# Mutating a minibinder against a HEPN protein

Let's begin with a tyrosine. It sits in a loop of our target, a HEPN protein from Methanomicrobiales, just ahead of a proline and a glycine. Our 80-residue minibinder lays two helices across this loop and the neighboring target helices.

Here is the target: MTRAESNLYRARLGRVTEKILFEDLCYDCQQTAEKSLKGLLIALDIESPRTHNIGNLFRLLHNAGVFIPQPVLAGSALTEYAVNTRYPGDYDPVSEEDYENALLMAVEVFSWVRSKLSTLDGRNLYPDS

And here is the starting binder: DDRFAEAAKRIVERRFRRYRRLALSDELTDDEFVDVSSSLIELRDVAINIYEFLDIDDRAFLEDIKEVAAEVIERYRRRQ

Computed backbone of the complex, before any changes:
Amino acid sequence: MTRAESNLYRARLGRVTEKILFEDLCYDCQQTAEKSLKGLLIALDIESPRTHNIGNLFRLLHNAGVFIPQPVLAGSALTEYAVNTRYPGDYDPVSEEDYENALLMAVEVFSWVRSKLSTLDGRNLYPDS
Amino acid sequence: DDRFAEAAKRIVERRFRRYRRLALSDELTDDEFVDVSSSLIELRDVAINIYEFLDIDDRAFLEDIKEVAAEVIERYRRRQ
């Protein structure tokens, strides 16, 4: 979670200088979600793959019996921000609206994972007969 | 909530538009074409998963992206 918190903090600062692109902030949003979900997989003792595909991480959690709300599942689209390669003729830069949506999604994933981790800690404190 | 689903759709639709335009461009090197083509193929799979996760019923868009991805795959194979 500490690495995810660092990415989220950076994304929330926005474009504090003109040298920071919305693409970079959206990359931080993707990293927030990826690192959060990998942290949850580790806490559940599920082998975490080396992937940027957030949907794959969600499927691993679902297969392990974790219910994932649709607002959180929407974070799968952040996968598209994992690579910031620019190409000749690329006229479709990430907009401020795109960044605002990406931030909203990253916060939703991060907050959900934080809540799940807190629940797991409580579960460990309530042994059943 | 509709705003999260709409945000996800916007990302997928804009990335598809971007990759399609780039793949049709005459400005890419062979290596750049391979990279863009791979990205479009991955986007197809991501879009299918997102629309499944969110119960989005947009068959026209999914068919469009599948059709473009199939053409790009064929061009990629011919270069190998």

All the structures and binding outcomes you will meet are computed predictions, not experimental measurements. Each mutant is made from the best design so far, the current lead, and compared with it; its mutations are kept only if it does better. Mutated positions always belong to the binder, and the residues they touch belong to the target.

## I11M/I50F

We start with I11M/I50F. On the binder's first helix, I11 rests against target A77, E80, Y81 and M105; on the second, I50 covers S76 and A77.

Per the model, the pair probably impairs recognition severely. M11 trades E80 for N101 and A102, while F50 only grazes A74 and S76. The ring may be too bulky here, though either mutation could be responsible.

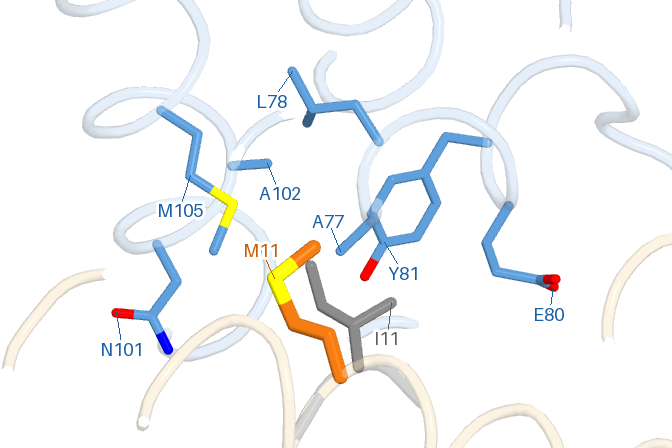
I11M near target A77, Y81, N101 and M105, with the old side chain gray, the new one orange and target residues blue. These views use one predicted model apiece and draw its polar contacts as dashes; the text follows the consensus of the predictions, so the two can differ.

## I11V/I50A/E52S/L54P

Now we shrink both isoleucines and alter the end of the second helix, where E52 pairs with target R59 and L54 touches Q70, L73 and A74.

This likely disfavors complex formation strongly. No reliable bound arrangement emerges, so we can only suspect lost nonpolar surface, a lost charge pair, or proline disturbing the helix.

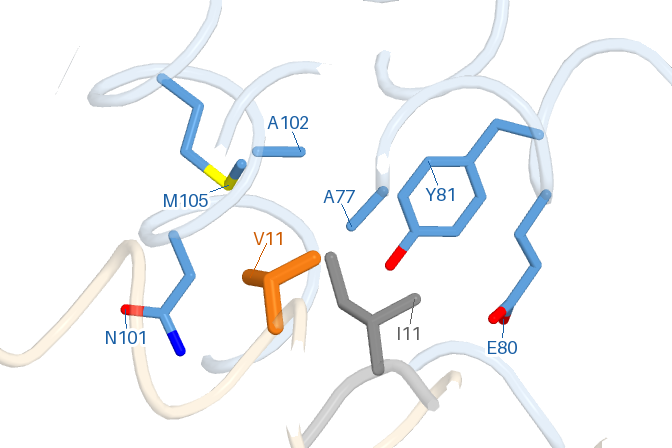
I11V among target A77, E80, Y81 and M105.

## I11K/E27K

Next come lysines, replacing I11 beside target Y81 and M105, and E27, a loop residue that hydrogen-bonds to the backbone of G89.

Set against the current lead, this mutant's predicted binding is far inferior. The model cannot place it with confidence. Burying a charge at position 11 could be costly, as could losing the loop's hydrogen bond.

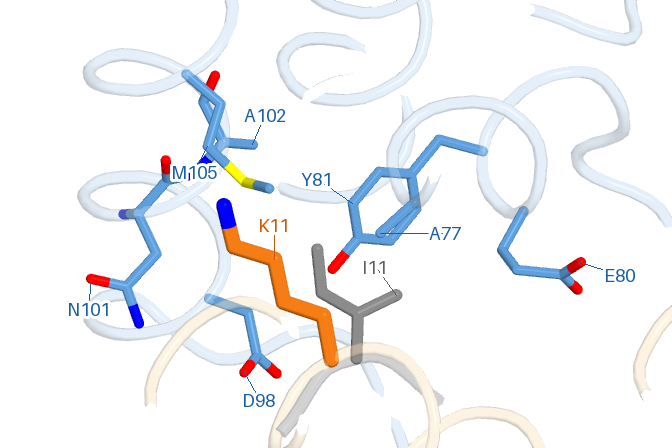
I11K laid onto the earlier design's pose, near target A77, Y81 and M105.

## R21H/L22V/L43V/L54I

These mutations span both helices. R21 touches target Y91, L22 touches Y87 and D90, L43 meets E80, and L54 meets Q70, L73 and A74.

The model suggests much poorer recognition. H21 has no lasting partner, V22 keeps only Y87, V43 hardly reaches E80, and I54 loses Q70. Small losses of reach plausibly add up.

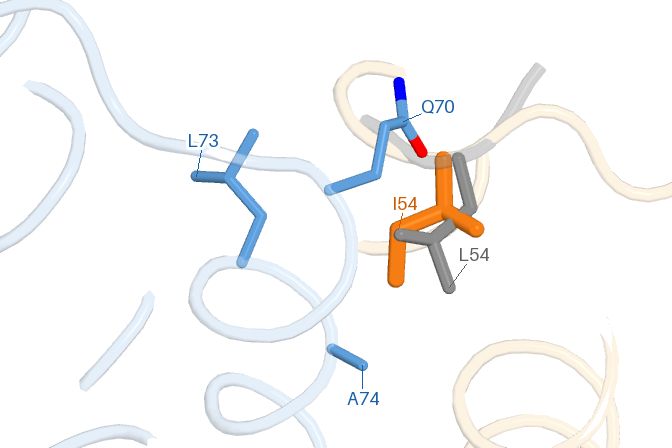
L54I beside target Q70, L73 and A74.

## F4E/I11F

Here we replace F4, which lies against target P71, L104, M105 and E108, and put a ring in place of I11, next to Y81.

Complex formation is predicted to suffer badly. E4 keeps P71 and L104 but brings its negative charge near E108, while F11 touches only E80 and Y81. Repulsion and poor fit may both contribute.

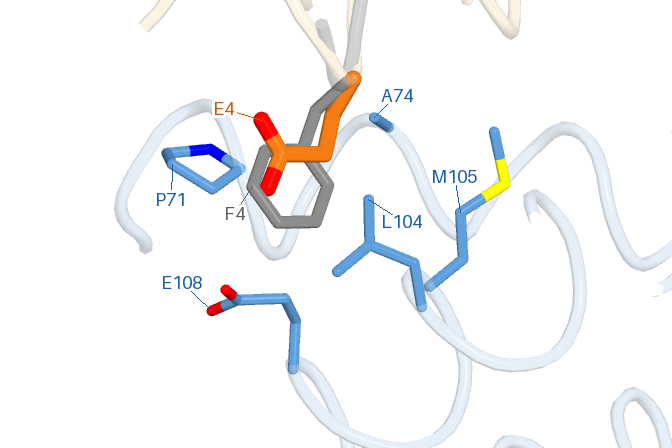
F4E near target P71, L104 and E108.

## A7V/A8E

Consider the first helix's alanines: A7 faces target N101, and A8 faces A74. They become valine and glutamate.

Compared with the current lead, binding is computed to be far weaker. No trustworthy complex appears. My inference is that the helices approach too closely here for added bulk or charge.

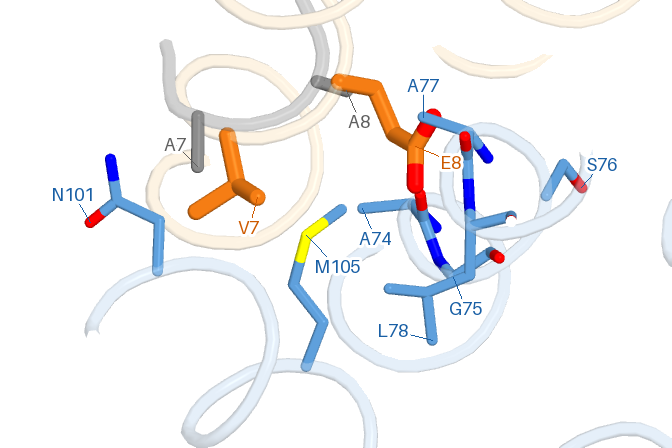
A7V/A8E laid onto the earlier design's pose, near target A74, A77 and N101.

## D1M/R10A

D1, at the binder's tip, has no regular partner. R10 hydrogen-bonds to target S95 and forms salt bridges with E97 and D98.

Per the model, D1M/R10A probably impairs recognition. Neither new residue holds on to the target. Removing a positive charge beside an acidic patch is the likelier cause, although it is not tested alone.

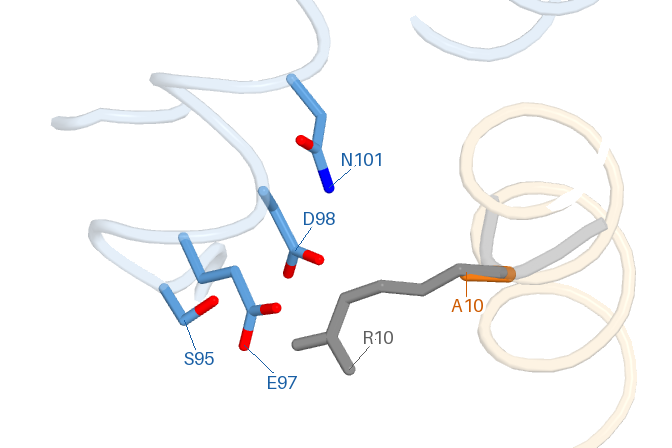
R10A opposite target S95, E97 and D98.

## I11H/R18F/E32A/F53R

Along with I11, beside Y81, we change R18, which bonds to target D90 and the T85 backbone, and E32, which touches Y87 and P88. We also replace F53, nestled among G55, F58, R59, L73 and S76.

The combination likely disfavors complex formation heavily, and the model finds no convincing placement. Arginine seems ill suited to a largely nonpolar pocket bordered by R59, but the other mutations could matter as much.

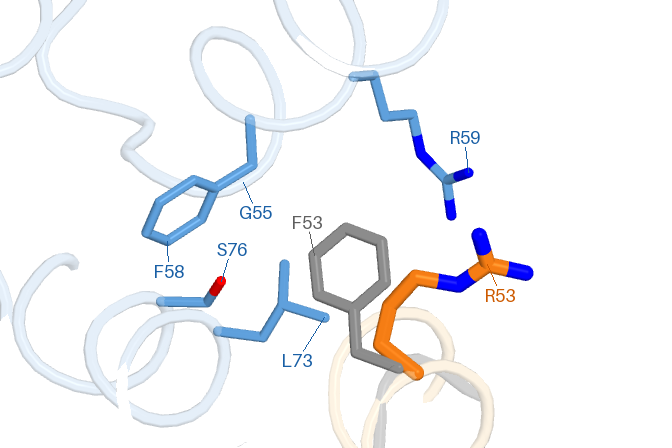
F53R laid onto the earlier design's pose, among target G55, F58, R59, L73 and S76.

## L28N/I50Y

L28, in the binder's connecting loop, just brushes target Y87 and P88. It becomes asparagine, while I50, over S76 and A77, becomes tyrosine.

Against the current lead, predicted binding is greatly inferior. The bound geometry is uncertain, but a second ring at position 50 faring poorly hints at limited room.

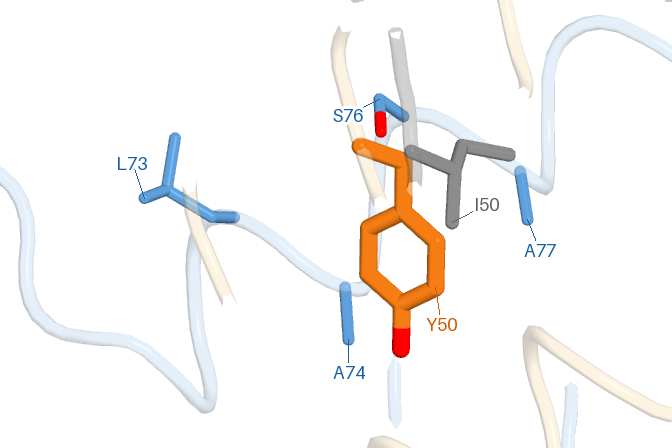
I50Y near target L73, A74, S76 and A77.

## E52R/D55E

Now we reverse the charge of E52, the partner of target R59, and lengthen D55, which hydrogen-bonds to Q70.

The model expects recognition to fall sharply. R52 finds no stable partner, E55 only skims Q70, and binder F53 loses touch with R59. Putting one arginine near another probably unsettles this corner.

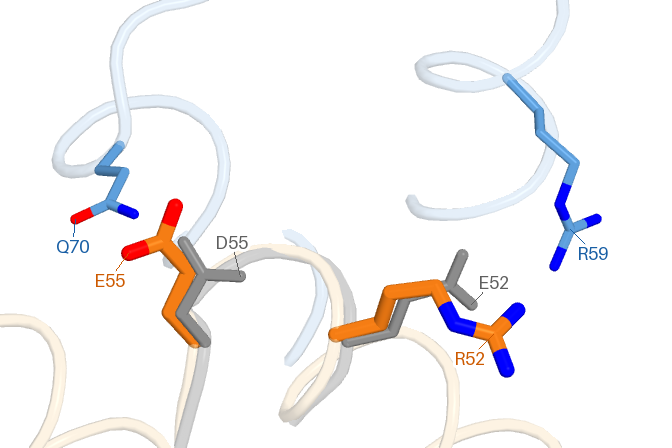
E52R/D55E beside target R59 and Q70.

## E32D/E52G

This mutant shortens E32, which lies against target Y87 and P88, and strips E52 of the side chain that pairs with R59.

It likely disfavors complex formation. D32 reaches only Y87, and G52 makes no lasting contact. The missing salt bridge is again a suspect, alongside shorter reach and glycine's flexibility.

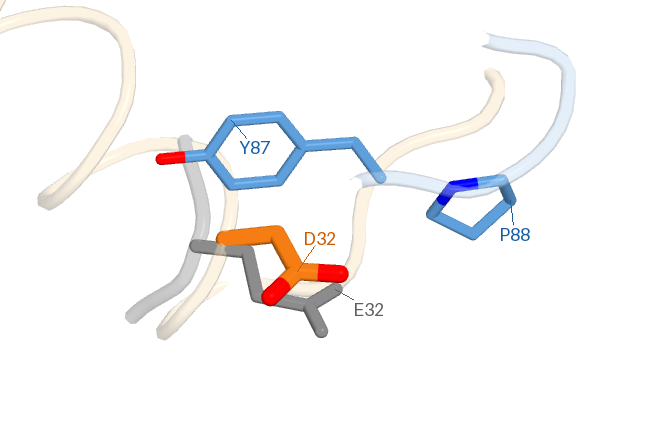
E32D beside target Y87 and P88.

## F4I/I11F/L54T/D55T

We return to F4, by target P71 and L104, and I11, by Y81 and M105. Threonines also replace L54, against Q70, L73 and A74, and D55, bonded to Q70.

Next to the current lead, modelled binding comes out inferior. I4 preserves the old contacts, but F11 loses A77 and M105, T54 keeps only Q70, and T55 scarcely meets it. Thinner nonpolar contact may explain the decline.

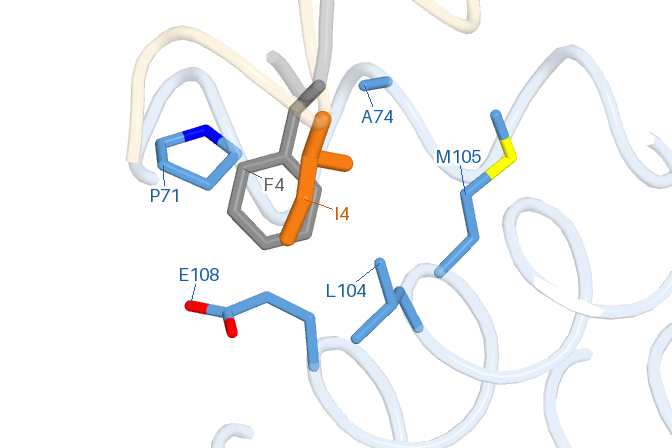
F4I among target P71, L104, M105 and E108.

## F4N/I11L

At the same first-helix positions, asparagine replaces F4, the neighbor of target P71 and E108, and leucine replaces I11, the neighbor of A77 and Y81.

Per the model, this probably leaves recognition intact, and the current lead stays. N4 hydrogen-bonds to the P71 backbone and touches M105; L11 keeps A77 and Y81. Binder R10 loses its bonds, but binder R15 and Y19 form new ones with target E80, perhaps compensating.

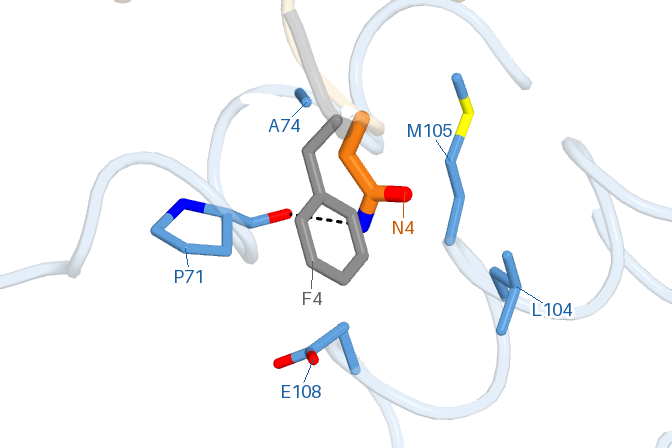
F4N near target P71 and M105.

## F4K/R21S/L43M/D55P

Here the old residues are F4 beside target E108, R21 against Y91, L43 against E80, and D55 bonded to Q70.

These mutations likely disfavor complex formation strongly. K4 gains a salt bridge to E108 but loses L104 and M105. S21 disengages, M43 grazes E80, and P55 touches Q70 without the hydrogen bond. The new charge pair apparently cannot offset all that.

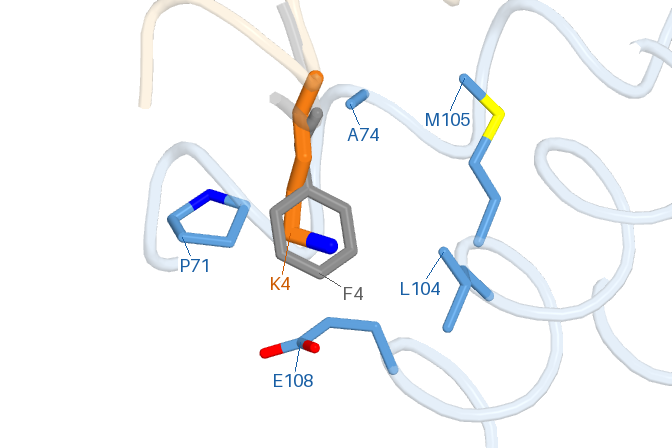
F4K near target P71 and E108.

## V12L/D35S

V12, on the first helix, has no consistent target contact. D35, on the second, leans against our opening tyrosine, Y87. They become leucine and serine.

Set against the current lead, this mutant's predicted binding is superior, and both mutations are carried forward. S35 keeps touching Y87 and adds a hydrogen bond to it, while L12 still has no regular partner. A small, neutral hydroxyl may suit this acid-rich loop better, though we cannot separate the two mutations.

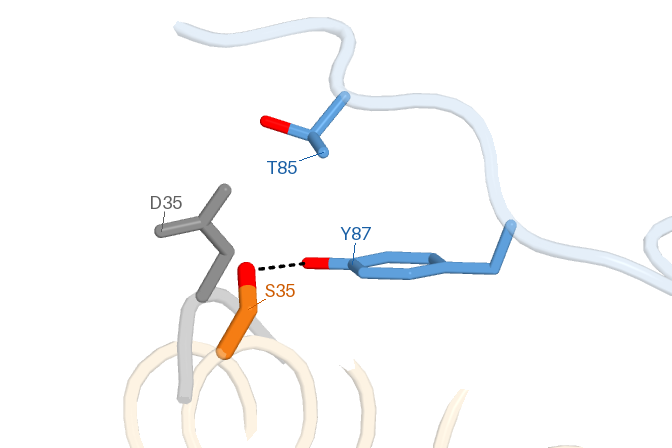
D35S beside target T85 and Y87.

## F4Y/L24A/V46T/I50T

In the new lead, F4 touches target P71, L104 and E108, and L24 has no steady partner. V46 rests on T79, and I50 on A74, S76 and A77. We make position 24 alanine and give the others hydroxyl groups.

Per the model, this probably enhances recognition, and all four mutations are kept. Y4 retains the ring's contacts and hydrogen-bonds to E108. T46 bonds to E80 and T50 to S76, while A24 stays uninvolved. Matching hydroxyls to polar neighbors with little added bulk plausibly helps, but no mutation earns the credit alone.

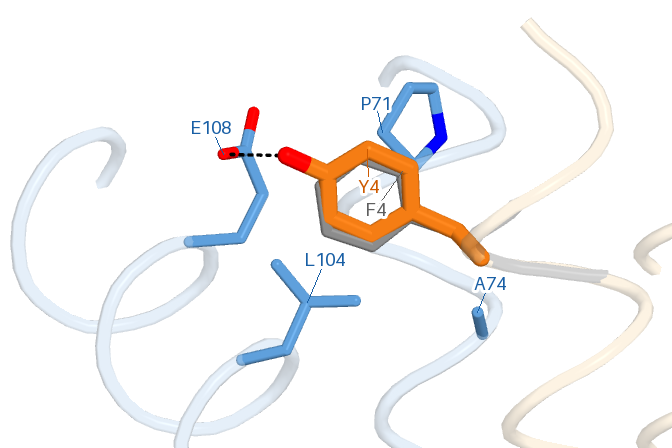
F4Y among target P71, A74, L104 and E108.

## What this target wants

Our best design carries F4Y/V12L/L24A/D35S/V46T/I50T. It is predicted to bind far better than the start, with a confidently modelled interface.

Here is its sequence: DDRYAEAAKRILERRFRRYRRLAASDELTDDEFVSVSSSLIELRDTAINTYEFLDIDDRAFLEDIKEVAAEVIERYRRRQ

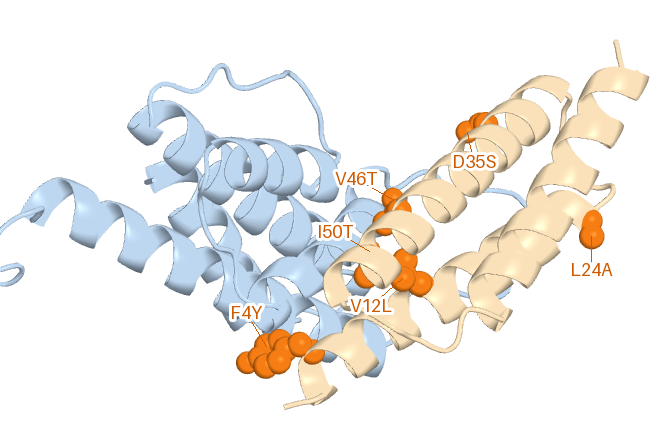
The final complex, with the target pale blue, the binder pale orange and side chains that differ from the start as orange spheres.

Remember that mutations came in groups, so each preference is an inference. The predictions favor nonpolar anchors: binder I11 against target Y81 and M105, F53 in the pocket by F58 and L73, and L54 beside it, with alanines at 7 and 8. Around target Y87, they favor keeping binder L22, L28, E32 and V36.

They also favor complementary charge: first-helix arginines facing target D90, D92, E97 and D98, and binder E52 facing R59, with D55 hydrogen-bonding to Q70. Hydroxyls suit binder positions 4, 35, 46 and 50, where they meet target E108, Y87, E80 and S76.

What should you avoid? The predictions discourage rings at binder positions 11 and 50, charge at 4 or 11, and giving up the acid at 52. Above all, they favor adding hydrogen bonds while the nonpolar anchors stay in place.